# Tuning a minibinder against a Pseudoalteromonas tail fiber assembly protein

The target, a Pseudoalteromonas tail fiber assembly protein or one domain of it: MIVSLIHNGIQYTNFSAEALLAEGVPESVIDEAQHSQDWEEVRSKRNQLLTQCDWTQMADVGMSEVQKQDWLDYRQALRDIPTQASNPQEINWPAIPSGE

The starting design, a 67-residue helical minibinder: SEYDFLYSLPEEEAPTTLYLLLKSEFGEEIATKIMTKAYEEFKNSDDGNSWSAMIDAALEEVEKLQQ

Predicted starting complex, target first:
């Protein structure tokens, strides 16, 4: 796992946890940086999933009102992901509306 | 191909542009089905997906319709 962090004024960019330990960076500092990076990755994926379904939000999209509401609910579930759990590994990604 | 320009679009513009193109070519019902399928394949892929993967999936569905 590759992480970037600042410790005692030194910037480490794209180091493995093993390499950071060898540099004398405490395990607790590495773990905190990894936790923060994992949340950044969750937010990035959430934002990408929202962007890639923006077509459902067009004023002239050809969907029924039920289908439109299903996509709105899905998108709200995506926006709520940062509040779903305190641990990024515990995130449950919402299912895509079954739009037959 | 007539779809090649999609790969050069900004990520935030490309999904809506693709939908409008498919809607113009195939109508609303077919366009919605293609976009939903392509989004599903994009979402289920674990390899750091880019917008190009969604375009690829959509065009695969278009090809199936034209067989």
């Amino acid at each position: 796992m590759i992480v970037s962090l600042i410790h005692n004024g030194i910037q480490y960019t794209n180091f493995s946890a093993e390499a950071l330990l060898a540099e004398g960076v405490p395990e607790s500092v590495i773990d905190e940086a990894q936790h923060s990076q994992d949340w950044e990755e969750v937010r990035s994926k959430r934002n990408q999933l929202l962007t890639q379904c923006d077509w459902t939000q067009m004023a002239d999209v050809g969907m029924s009102e039920v289908q439109k509401q299903d996509w709105l609910d899905y998108r709200q579930a995506l926006r709520d992901i940062p509040t779903q759990a305190s641990n990024p590994q515990e995130i449950n990604w919402p299912a895509i509306p079954s739009g037959e | 191909s007539e779809y090649d320009f999609l790969y050069s679009l900004p990520e935030e513009e490309a999904p809506t542009t693709l939908y409008l193109l498919l809607k113009s070519e195939f109508g609303e019902e077919i366009a919605t089905k293609i976009m939903t399928k392509a989004y599903e394949e994009f979402k289920n892929s674990d390899d750091g997906n880019s917008w190009s993967a969604m375009i690829d999936a959509a065009l695969e569905e278009v090809e199936k319709l034209q067989q």

The site on the target comprised a helical stretch from K45 to W55, a loop from M58 to M63, the helical residues W71, Y74 and L78, and a loop from W93 to S98. The binder met it mainly with helices 2 and 3. All structures and binding outcomes here were computed, and none was checked by experiment. Each mutant was made from, and compared with, the template, meaning the best design so far.

## The aromatic side chains of helices 2 and 3

The first mutant changed the binder's Y to L at position 19, K to N at 23, Y to H at 39 and M to G at 54. Predicted binding was greatly reduced, and no reliable pose emerged. In the template, Y19 lay against target W55, M58 and V61. Y39 sat among target L49, Q52, C53, W71, Y74 and I96, hydrogen-bonding to Y74 and the L49 backbone. Smaller residues probably filled these spaces poorly, and asparagine could not keep K23's salt bridge to target D60.

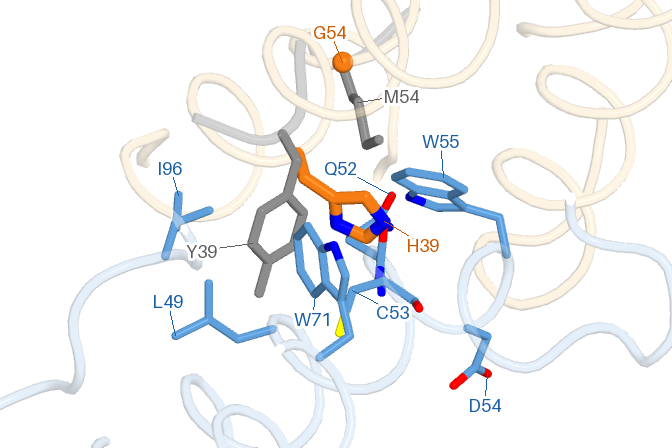
Y to H at 39 and M to G at 54, laid onto the template's pose near target Q52, W55 and W71, with old side chains gray, new ones orange and target residues blue. Throughout, dashed lines are the polar contacts of just the one model drawn; the text follows the consensus of the predictions, so the two can differ.

Next came P to K at position 15, Y to F at 19, Y to E at 39 and F to I at 42. The modelled interface deteriorated sharply, leaving no trustworthy pose. Phenylalanine lacked the hydroxyl available to Y19 for bonding to the target's G62 backbone. Glutamate at 39 would have put a charge in a largely nonpolar pocket, plausibly the greater cost.

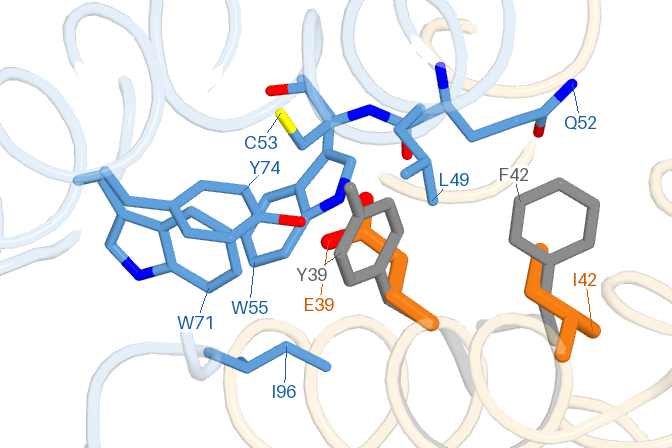
Y to E at 39 and F to I at 42, laid onto the template's pose near target L49, W71 and Y74.

## Along the target loops

Another mutant put H in place of K at position 23, T at 32 and K at 33, with F to Q at 42. These substitutions were predicted to destabilize the complex. H23 lost the salt bridge to target D60. H32 still touched target W55, but both it and Y19 lacked the template's hydrogen bonds to the G62 backbone. Q42 kept only Q52 of the target residues the phenyl ring had covered. Position 33 made no steady contact either way.

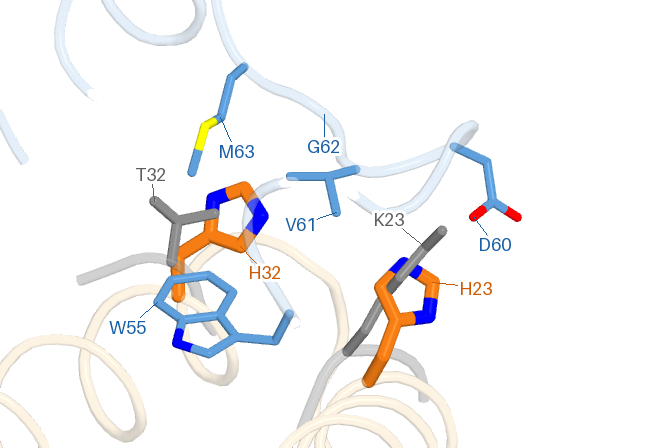
T to H at 32 and K to H at 23, beside target W55, D60 and G62.

With E to H at position 11, T to Y at 36, K to Q at 43 and N to Y at 49, predicted binding was reduced. Y36 reached target M63, W71 and P97 to G99, far more than threonine had. However, H11 lost the hydrogen bond to target Q52, Q43 lost the one to the P94 backbone, and binder T16 left W55 and M58. The added bulk may have shifted the binder on the site.

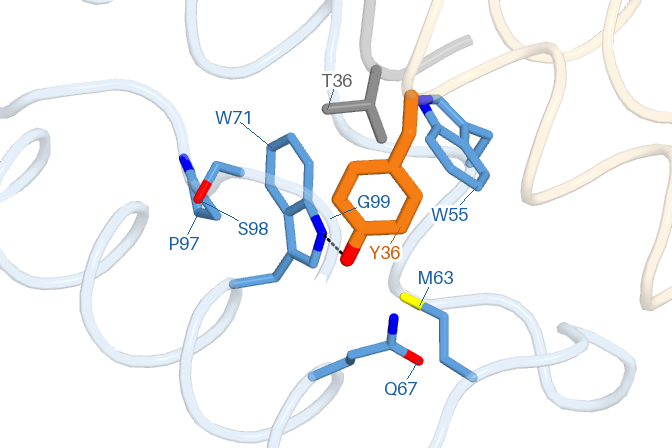
T to Y at 36, among target M63, W71, P97 and S98.

The following mutant carried P to S at position 15, E to A at 28, T to S at 32 and N to L at 49. The modelled interface improved, and this became the template. S15 hydrogen-bonded to target Q52 and the T51 backbone, which proline could not do. S32 kept the bond to the G62 backbone, while the new leucine packed against target K45, Q48 and L49. Alanine at 28 removed an acid near target D60, possibly easing repulsion. No single substitution could be credited.

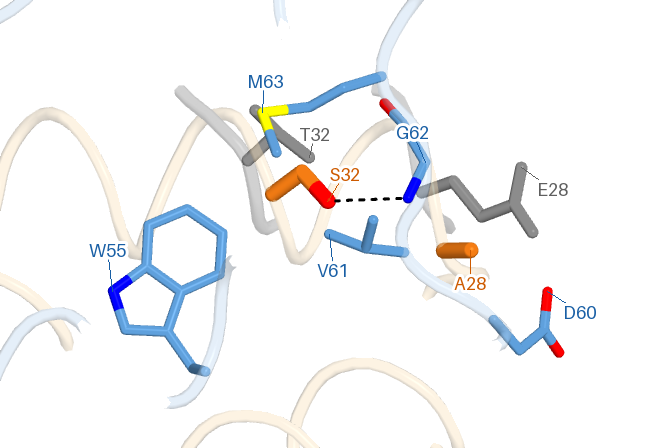
T to S at 32 and E to A at 28, beside target W55 and D60 to M63.

## Around target W55

E to Y at position 11, S to A at 15, T to F at 16 and M to W at 35 were then combined. They were predicted to destabilize the complex severely, and no convincing pose was found. Alanine removed the hydroxyl at 15. T16 and M35 already lay against target W55, so large rings at both positions may have crowded it.

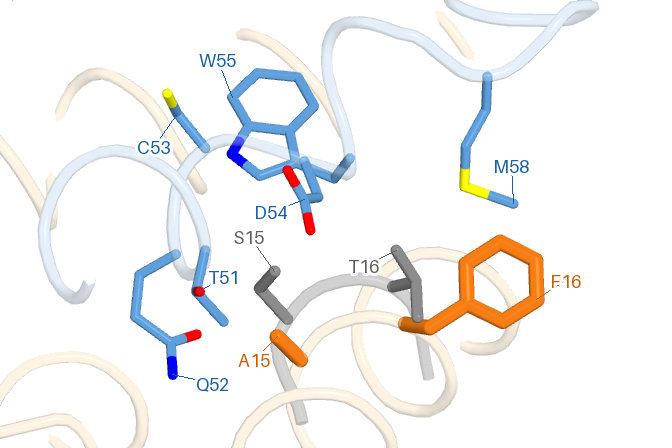
T to F at 16 and S to A at 15, laid onto the template's pose near target Q52, W55 and M58.

The next substitutions were Y to D at position 19, L to I at 20, T to S at 36 and K to H at 43. Predicted binding was much reduced. D19 only grazed target W55, and I20 no longer reached M58. H43 kept target I96 but lost L49 and the P94 hydrogen bond. A short acid seemed ill suited to the nonpolar surface that Y19 had covered.

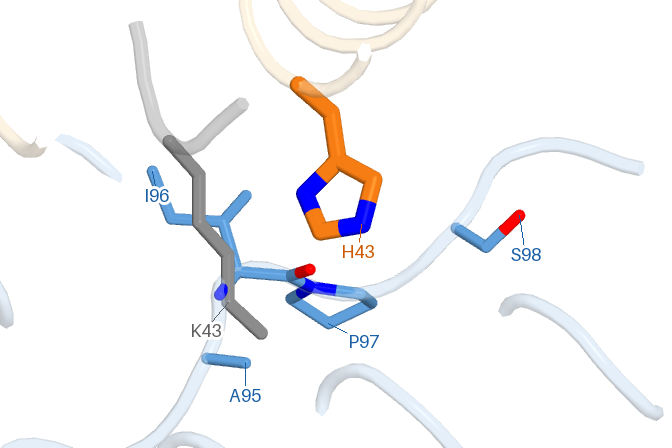
K to H at 43 near target I96 and P97, with the old binder laid onto the new pose.

A further mutant had S to Q at position 15, E to R at 29, S to D at 32 and Y to L at 39. Its modelled interface deteriorated badly, with no dependable pose. Leucine kept position 39 hydrophobic but could make neither of the tyrosine's side-chain hydrogen bonds. Aspartate at 32 would also have pressed a charge against target W55 and the G62 backbone.

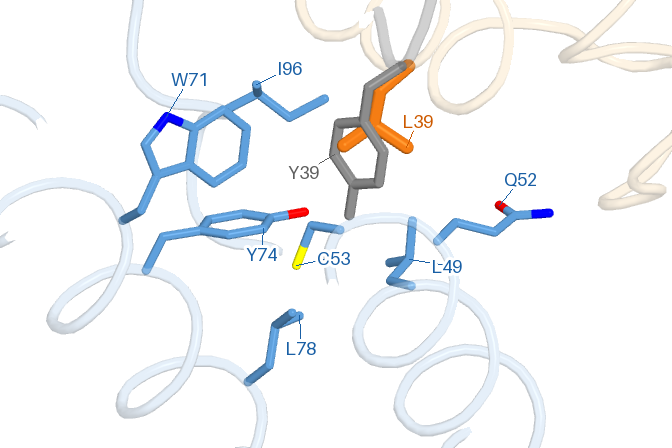
Y to L at 39, among target L49, W71, Y74 and I96.

Changing E to D at position 11, T to I at both 16 and 36, and F to W at 42 left predicted binding essentially unchanged, and the template was kept. I36 packed against target W55 and W71, and W42 still covered L49 and Q52. Against that, I16 lost W55 and D11 lost the bond to Q52. Gains and losses may have cancelled.

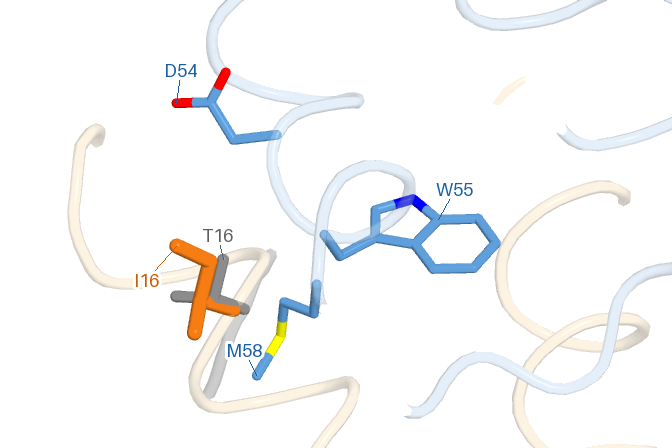
T to I at 16, beside target D54, W55 and M58.

Then came E to N at position 12, Y to K at 19, S to F at 32 and M to H at 54. This set was predicted to destabilize the complex strongly and gave no credible pose. Positions 12 and 54 had been marginal to the interface. Suspicion therefore fell on losing the ring at 19, and on replacing a small hydrogen-bonding residue at 32 with a bulky nonpolar one.

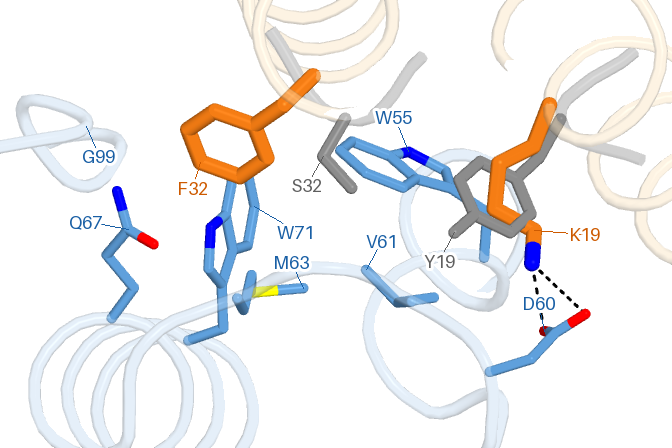
S to F at 32 and Y to K at 19, near target W55, V61 and M63.

## The target helix at Q48 and Q52

With S to L at position 15, L to N at 49, W to Y at 51 and E to Q at 60, the modelled interface deteriorated markedly. L15 touched target Q52 but lacked the serine's hydrogen bonds. N49 regained a backbone bond to target Q48 while giving up the leucine's packing. Y51 scarcely reached Q52, and Q60 made no steady contact. The result suggested that S15, the leucine at 49 or both had contributed to the earlier gain.

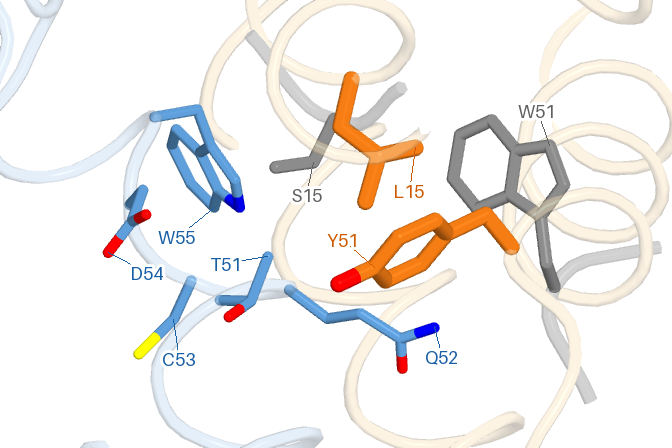
S to L at 15 and W to Y at 51, near target T51, Q52 and W55.

The next mutant changed L to R at position 20, E to I at 40, F to Y at 42 and W to A at 51. Predicted binding was improved, making this the new template. Y42 hydrogen-bonded to the target's Q48 backbone, as did the backbone of binder L49. I40 offered target I96 a nonpolar partner in place of an acid, and R20 kept the contact with M58. A51 largely withdrew from target Q52, which binder M54 now touched. The contribution of each substitution was not separated.

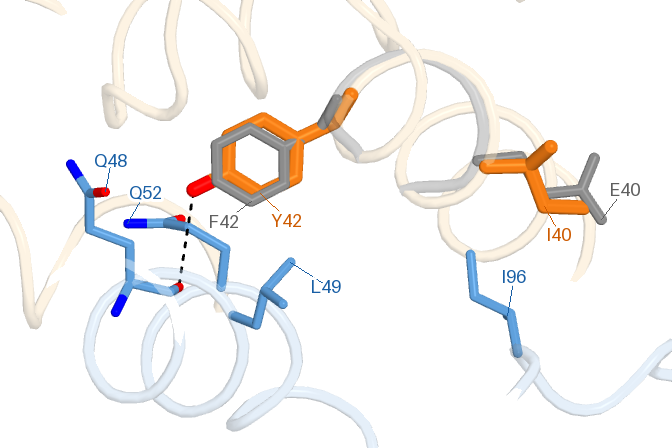
F to Y at 42 and E to I at 40, beside target Q48, L49, Q52 and I96.

E to H at position 11, A to Y at 28, K to L at 43 and M to T at 54 followed. Predicted binding was reduced substantially. L43 retained the packing on target L49 and I96 but not the P94 hydrogen bond. H11 lost its hold on Q52, although T54 bonded there. Y28 lay against target G62, and binder Y19 and K23 lost packing on D60, perhaps because that loop was displaced. These modest shifts did not fully explain so large a drop.

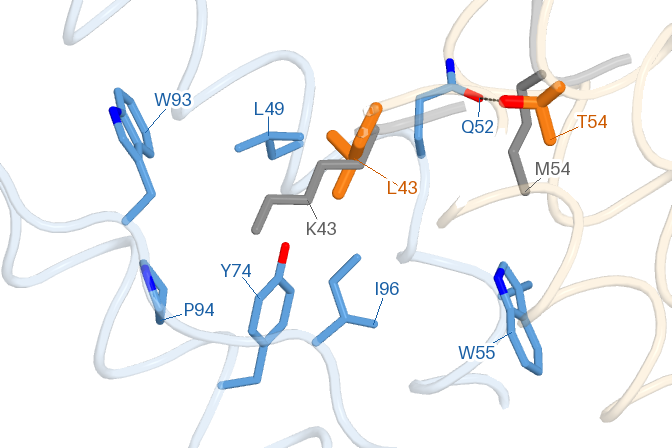
K to L at 43 and M to T at 54, near target L49, Q52, P94 and I96.

Another combination was E to M at position 12, S to T at 32, L to V at 49 and M to K at 54. It was predicted to destabilize the complex. K54 hydrogen-bonded to target Q52, M12 reached D54, and binder R20 gained a salt bridge to D60. Yet V49, apparently too short, lost steady contact, and T32 lacked the bond to target G62. Threonine had made that bond in the starting design, so its loss here probably depended on context.

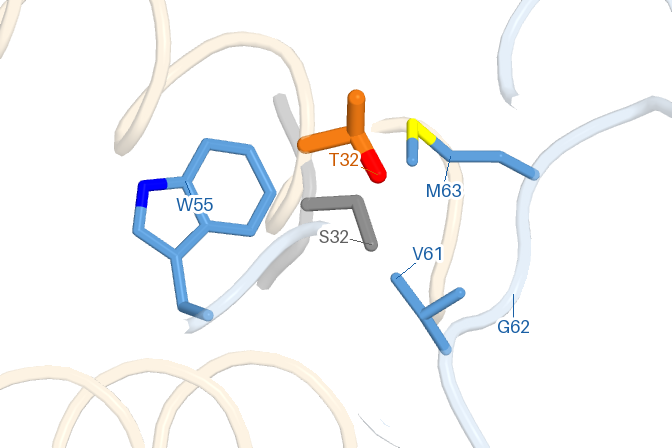
S to T at 32, beside target W55, G62 and M63.

## Helix 3 between target L49 and I96

The substitutions Y to D at position 19, T to D at 36, Y to L at 42 and K to P at 43 came next. The modelled interface deteriorated drastically, and the binder could not be placed with confidence. Both aspartates would have faced target W55, and L42 lacked the hydroxyl for bonding to Q48. Proline may also have distorted helix 3.

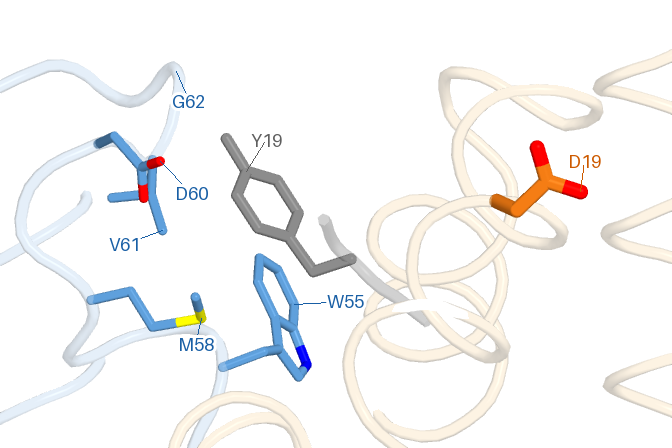
Y to D at 19, laid onto the template's pose near target W55, M58 and D60.

After M to F at position 35, Y to N at 39, Y to A at 42 and K to S at 43, predicted binding was reduced. F35 stayed on target W55. N39 remained in the pocket and hydrogen-bonded to W55, but no longer reached L49 or Y74. A42 and S43 made only glancing contact. Asparagine's new bond may have softened the loss, though it seemed a poor exchange for the tyrosine's reach.

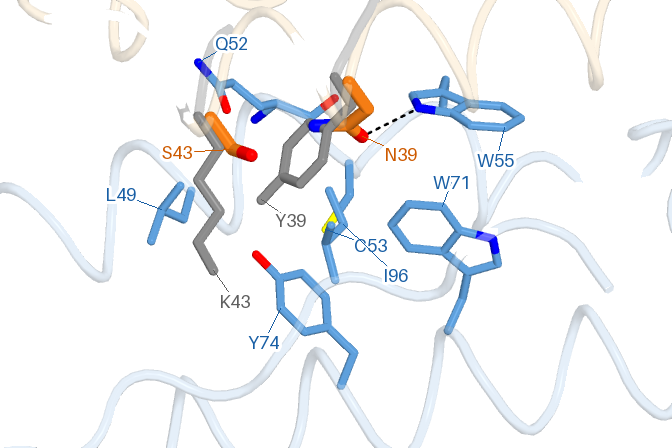
Y to N at 39 and K to S at 43, near target L49, W55, Y74 and I96.

A mutant with E to Q at position 13, R to K at 20, Y to W at 42 and K to A at 43 showed practically unchanged predicted binding, and the template stayed. Q13 lay off the interface, and K20 still touched target M58. A43 gave up the lysine's packing and P94 bond, while W42 spread over target Q48, L49 and Q52. K43 was thus dispensable in this setting, perhaps because the larger ring compensated.

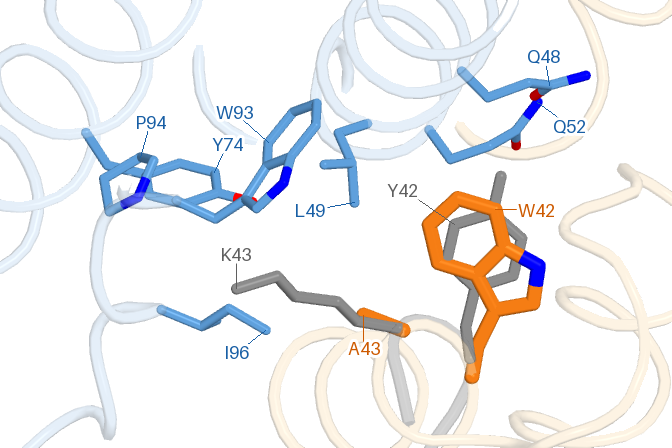
Y to W at 42 and K to A at 43, near target Q48, L49, Q52 and I96.

## What the target asks of a binder

The best design overall had a confidently modelled interface and better predicted binding than the start. It carried S15, R20, A28, S32, I40, Y42, L49 and A51.

Its sequence: SEYDFLYSLPEEEASTTLYRLLKSEFGAEIASKIMTKAYIEYKNSDDGLSASAMIDAALEEVEKLQQ

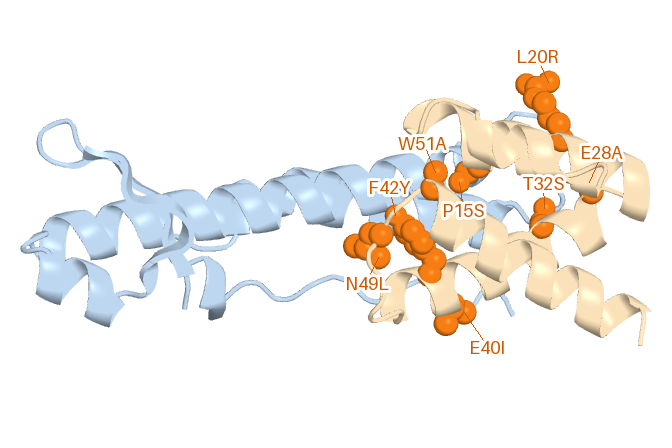
The final complex, with the target pale blue, the binder pale orange and side chains differing from the start as orange spheres.

Because substitutions always came in groups, these preferences are inferences. The predictions favored two tyrosines above all: binder Y19 across target W55, M58 and V61, and Y39 in the pocket lined by L49, W71, Y74 and I96. Every mutant that replaced either fared worse.

Around them, the predictions favored serines at binder positions 15 and 32, bonding to target Q52 and G62, and an aromatic ring at 42. Leucine suited binder position 49 against the target's K45 to L49 stretch, and isoleucine suited 40 against I96. K23 supplied a positive charge for target D60, while K43 made useful but replaceable contacts.

The predictions disfavored acids at 19, 32 and 39, bulk at 32, proline within helix 3, and large rings at both 16 and 35. New contacts at the rim did not make up for disturbed packing and hydrogen bonds around target Q52, W55 and the D60 loop.